Designing a minibinder against prefoldin subunit 6

A tyrosine on a β-strand, neighbored by leucines and helices, marks this site on prefoldin subunit 6 from Hypocreomycetidae. All structures and binding effects here are computed rather than measured, so they may be mistaken.

Target: MSDPQAQLQSAVASRQKLEGQKQENLGVQQEFDRLQDGETIYKLTGPVLLKQDKVEAESTVKGRLDFISSEISRFETQIKETQDKLEKKKTEIIQIQSGAQAAAGGKGKDGQ

Starting binder, 64 residues: SEAEREVRAALRRAKRRLRRAEEWERESGEPLAEVDALAAIILALRSGVPEEEIQRMAREIMSQ

Co-folded model of the target and the binder:
Amino acid sequence: MSDPQAQLQSAVASRQKLEGQKQENLGVQQEFDRLQDGETIYKLTGPVLLKQDKVEAESTVKGRLDFISSEISRFETQIKETQDKLEKKKTEIIQIQSGAQAAAGGKGKDGQ
Amino acid sequence: SEAEREVRAALRRAKRRLRRAEEWERESGEPLAEVDALAAIILALRSGVPEEEIQRMAREIMSQ
Repeated sequence: MSDPQAQLQSAVASRQKLEGQKQENLGVQQEFDRLQDGETIYKLTGPVLLKQDKVEAESTVKGRLDFISSEISRFETQIKETQDKLEKKKTEIIQIQSGAQAAAGGKGKDGQ
Repeated sequence: SEAEREVRAALRRAKRRLRRAEEWERESGEPLAEVDALAAIILALRSGVPEEEIQRMAREIMSQ
């Protein structure tokens, strides 16, 4: 990927998708917190509901949330780095345009 | 029945969570192996719906 603008848009989109996944898993965690005695957690595996141990299910969701949060942080870093690259290129282009305008106006060929 | 509607709503919600998790895994290339999309459905036993019926509803919904 050589286009920083496209890289930025891709990273932002990926972060937004991960935010959605985070909210889904937080919702599951909140449902676990509301369990009453006698209520069973099921995991939907294909067409079958499998009973899940509450402690293991909570650990799985927590691990998933930890991973998602780590990935979000990684994309936030990538976004910042890509934004910095775009700002530097913008500044560089402005300097090149200013120099070219100055050179054209100065007629440097006569003064070689 | 009301209880059956509640169970079906929970199953549809779990299916949506599962699909989103599978899509994310496919797009990211990361096997969130721990992401077999635990759409933990709290099928409240207070619903009174027998477990066999709940399993039947799951098969119906997942076959859609």

Every substitution is made in the binder, and each mutant is compared with the incumbent, the best design so far.

1. Q: Binder strand residue L43 rests on target Y42 and L49. Does L43Y still hold the target as well? A: Yes, about as well in the prediction. The tyrosine turns to target E31, F32 and L35 and hydrogen-bonds to the helix backbone, while binder I42 loses target F32. Gains and losses seem to cancel, and L43 stays.

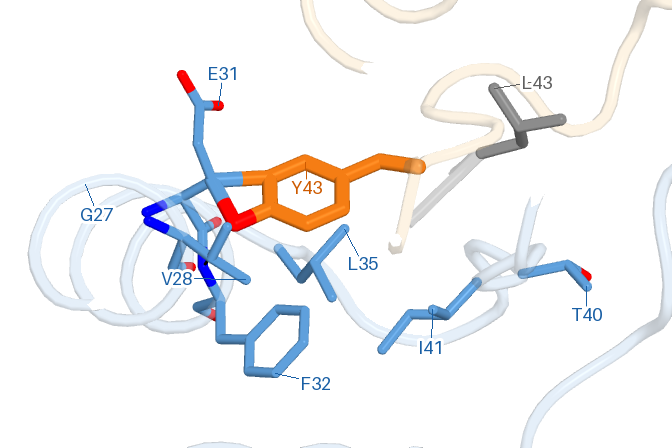
L43Y near target V28, E31, F32 and L35, with the old side chain gray, the new one orange and target residues blue. Dashes in these pictures mark polar contacts in a single prediction; the text follows the consensus of the predictions, so the two can differ.

2. Q: M62, in the binder's third helix, covers target L44, G46 and P47. What is the impact of M62I? A: Predicted binding is essentially unaffected. Isoleucine retains target L44 and P47, apparently enough nonpolar contact. M62 remains.

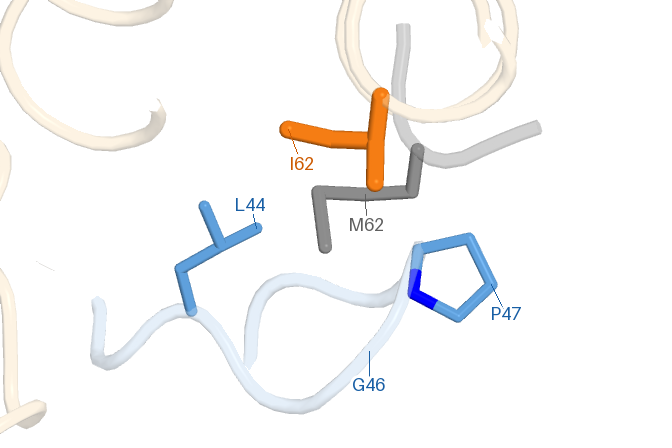
M62I beside target L44, G46 and P47.

3. Q: E34, in the binder's second helix, has no steady target contact. Where does E34L stand? A: Level with the incumbent in modelled binding. Leucine only grazes target R64, probably burying too little to matter, and is not kept.

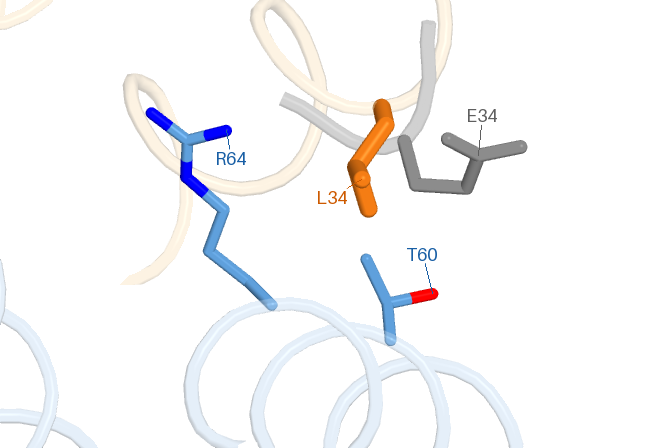
E34L with target T60 and R64.

4. Q: Binder strand residue L45 brushes target G38, E39 and T40. Is L45M predicted to bind more strongly? A: No, it appears comparable. Methionine reaches target Y42, but that contact alone brings no evident benefit, so the incumbent stands.

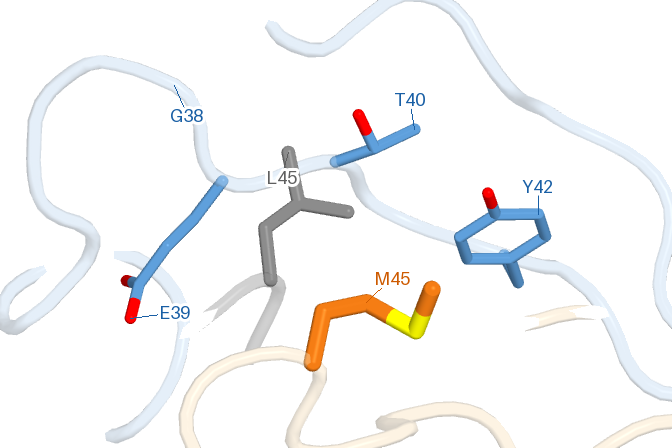
L45M with target G38, E39, T40 and Y42.

5. Q: Binder L38, in the second helix, skims target R64, and M62 lies over target L44, G46 and P47. How would L38H+M62A change the interaction? A: It is expected to change little. Histidine finds no steady partner and alanine keeps only target P47, suggesting that neither original side chain is essential here. Neither substitution is kept.

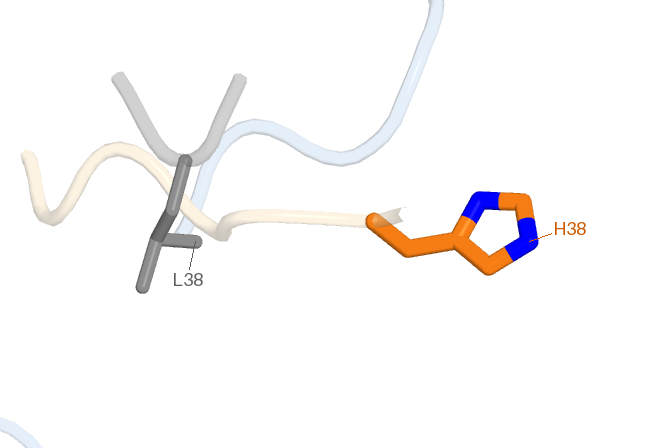
L38H, with no target residue close enough to draw.

6. Q: Binder I41, ending the second helix, lightly touches target Y42 and L44, while I42 starts the strand against target F32. Does I41S+I42M hold on as well? A: Yes, and the prediction is even better. Serine has no steady contact, methionine just reaches target Y42, and binder R17 gains target E24. These sparse contacts explain little, and the credit cannot be divided. This mutant becomes the incumbent.

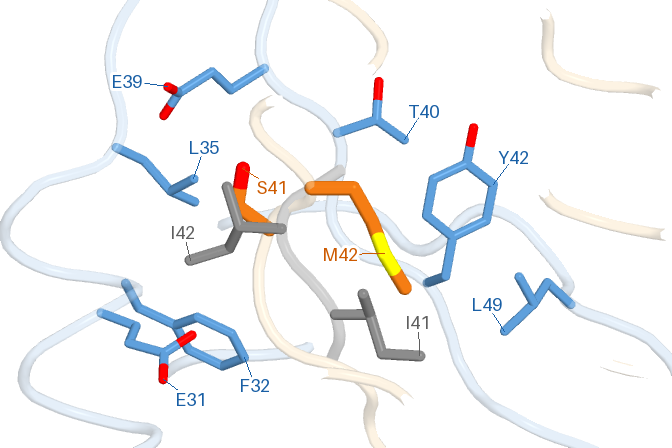
I41S+I42M among target E31, F32, L35, Y42 and L49.

7. Q: In a binder loop, E30 leans on target F67 and A33 has no steady partner. What does E30D+A33I do to binding? A: Computed strength stays about the same. Aspartate sits near the like charge of target E71, and isoleucine makes no lasting contact. Binder S47 gains backbone bonding to target G38 as R46 loses its salt bridge to target E39, perhaps an even trade. The pair is dropped.

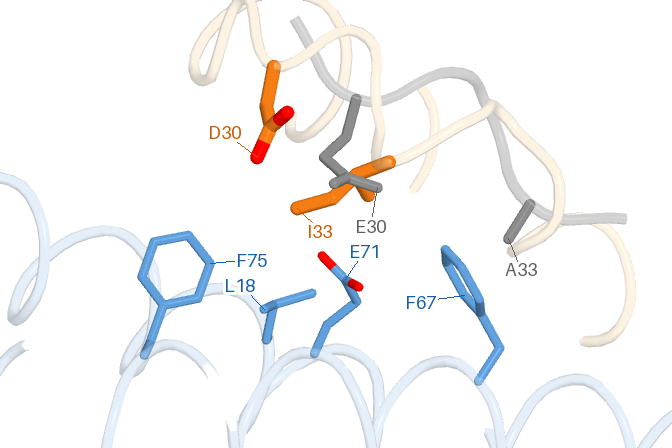
E30D+A33I with target L18, F67, E71 and F75.

8. Q: In the incumbent, binder L45 sits against target Y42. Where does L45V rank? A: Ahead in predicted binding. Valine keeps that contact and adds a backbone hydrogen bond with target T40. Binder R17 also pairs with target E31, and A44 meets target L35. Being β-branched, valine favors strands, so it may steady the pairing in a way that leucine and methionine do not. It is carried forward.

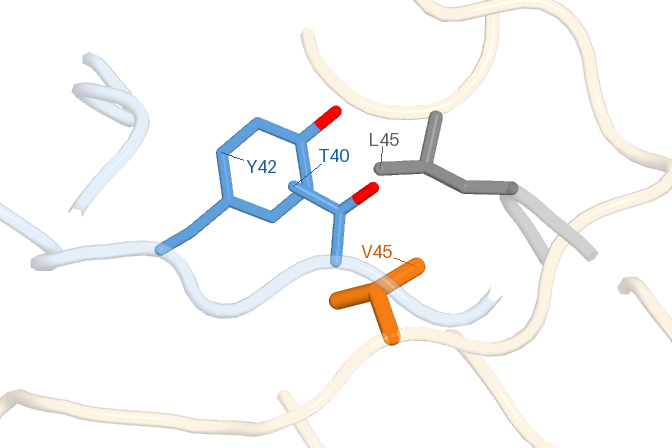
L45V beside target T40 and Y42.

9. Q: W24, in the binder's first helix, lies on target G20, Q21 and E24. Is W24Y predicted to bind more strongly? A: No, it appears weaker. Tyrosine contacts target K17, L18 and Q21, and binder M42 loses target T60. The broader tryptophan ring may cover this helix face better, and it stays.

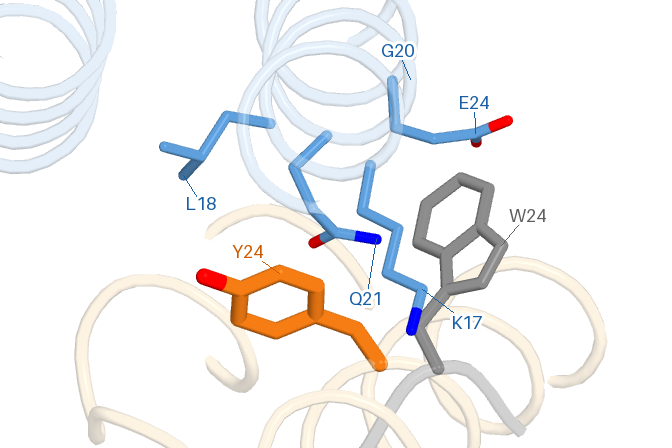
W24Y against target K17, L18, G20, Q21 and E24.

10. Q: In the binder's second helix, D36 forms a salt bridge with target R64 and L38 contacts target K43. How would D36M+L38F alter the interaction? A: The model says it would weaken it. Phenylalanine adds target T60, but methionine merely grazes R64, and binder M42 and A44 lose target T60 and L35 respectively. The missing charge pair is a plausible cause, though neither substitution is tested alone. Both are discarded.

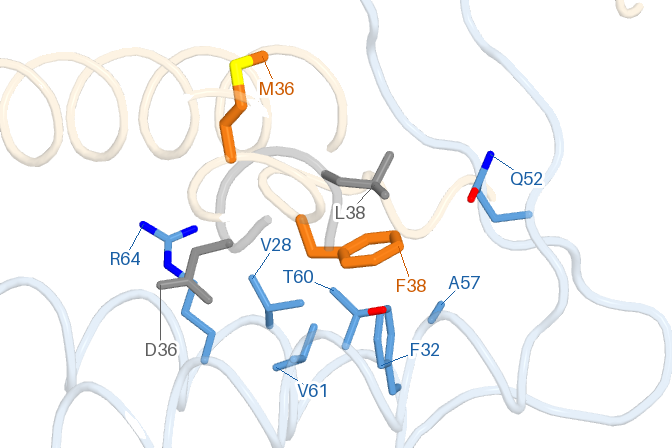
D36M+L38F near target V28, F32, T60 and R64.

11. Q: Binder strand residue A44 touches target L35 and makes a backbone hydrogen bond to target E31, while third-helix A58 meets target L49. Does A44L+A58M hold on as well? A: No, its predicted hold is far weaker. Methionine reaches target L44 and L49, but the new leucine has no steady contact, and salt bridges from binder R13 to target E31 and binder D36 to target R64 disappear. Extra bulk at either position may spoil the close fit, so both alanines stay.

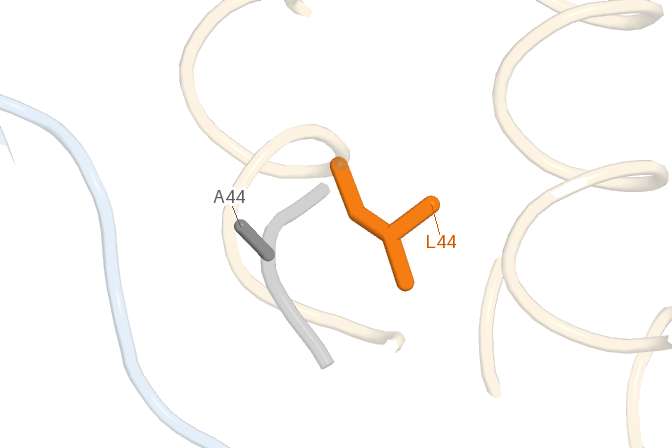
A44L, with no target residue near enough to show.

12. Q: Binder loop residue A33 still lacks a steady contact. What is the effect of A33H? A: Predicted binding strength increases. Histidine settles on target R64, and binder L11, L32 and D36 gain target L44, Q21 and N25 respectively, though a few other contacts fade. A flat, polar ring may suit arginine better than alanine or the earlier isoleucine does. H33 joins the incumbent.

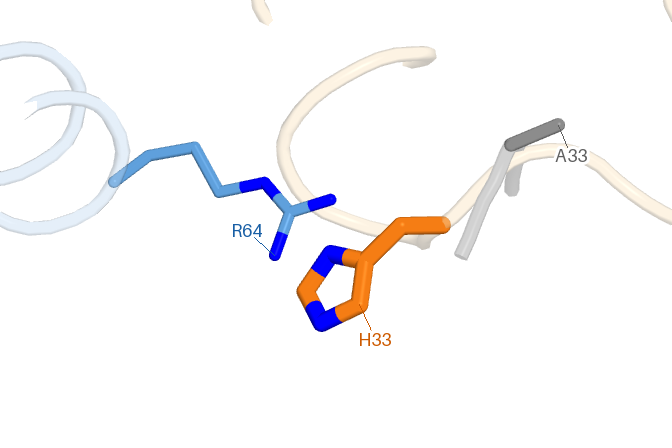
A33H next to target R64.

13. Q: Binder L43 now contacts target Y42 through both its side chain and a backbone hydrogen bond. Where does L43W stand? A: Far behind in computed binding. Tryptophan makes no steady contact, and the new contacts of binder L11, L32 and H33 vanish. Tyrosine was tolerated in the starting design, so the likely problem is fitting this larger ring into the now paired strand. L43 is retained.

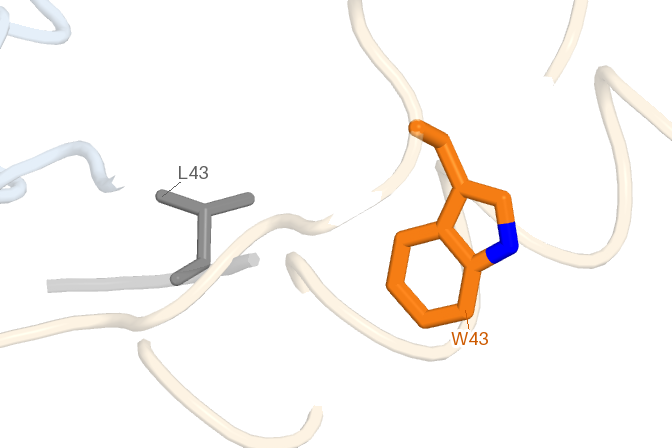
L43W, with no target residue within drawing range.

14. Q: Binder S41 now shares a backbone hydrogen bond with target L44. Is S41L predicted to bind more strongly? A: No, it looks weaker. Leucine reaches target Y42 and L49, but the backbone bond goes, the pose shifts, and binder L32 and D36 leave target Q21. A small residue probably lets the backbones approach, consistent with the earlier gain when isoleucine was replaced. Serine stays.

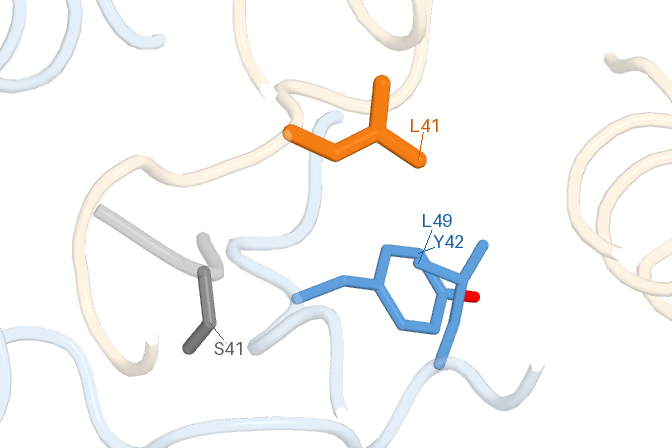
S41L against target Y42 and L49.

15. Q: A37, in the binder's second helix, has no steady target contact. How would A37L change the interaction? A: It is predicted to strengthen it. Leucine makes no steady contact either, and binder R46 loses its salt bridge to target E39, so the contacts do not explain the gain. Better packing within the binder is one possibility. L37 is kept.

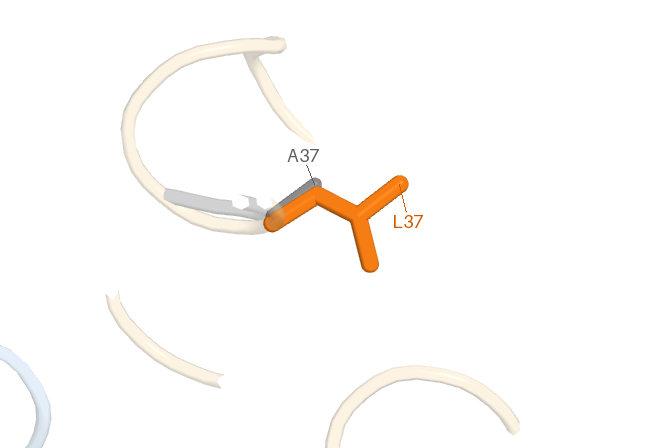
A37L, with no target residue close enough to appear.

16. Q: R13, in the binder's first helix, forms a salt bridge with target E31 while lying near the like-charged target R34. Binder loop residue S47 bonds backbone to backbone with target G38. Does R13Y+S47Q hold on as well? A: No, its modelled grip is much weaker. Glutamine keeps the backbone bond and adds contact with G38, but tyrosine finds no steady partner, and binder R17 also loses its bridge to target E31. Losing both charge pairs may explain the drop, although the substitutions are not separated. Neither is kept.

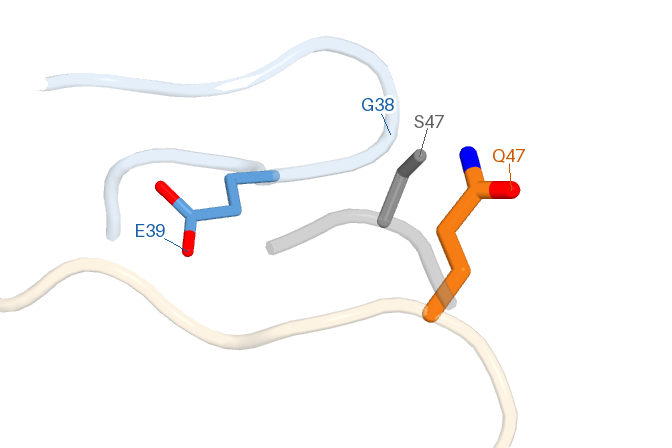
S47Q beside target G38 and E39.

The best design carries I41S+I42M+L45V+A33H+A37L. It is predicted to bind far better than the starting binder, with a confidently modelled interface.

Final binder: SEAEREVRAALRRAKRRLRRAEEWERESGEPLHEVDLLAASMLAVRSGVPEEEIQRMAREIMSQ

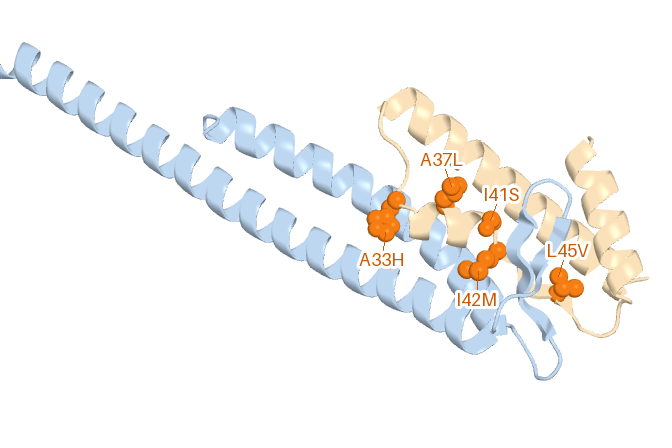
The final complex, with the target pale blue, the binder pale orange and the changed side chains as orange spheres.

The predictions favor a binder that pairs its backbone with the target's strand edge, with binder S41, L43, V45 and S47 bonding to target L44, Y42, T40 and G38 respectively. They prefer a small residue at binder position 41, leucine at 43 and β-branched valine at 45, the last two resting on target Y42. Nonpolar side chains complete this core: binder M42 meets target F32 and I41, A44 meets target L35, and L11, I54 and A58 gather around target L49.

Along the target's helices, the favored design matches charges, with binder R13 and R17 facing target E31 and binder D36 facing target R64. It also sets histidine at binder position 33 against that arginine, keeps tryptophan at 24, and has leucine at 37 for reasons that remain unclear. Binder positions 34 and 62 appear tolerant of the changes tried.

The predictions argue against leucine at binder position 41, tryptophan at 43 and tyrosine at 24. On the less certain evidence of paired substitutions, they also discourage enlarging binder A44 and A58 together or giving up the salt bridges to target E31 and R64.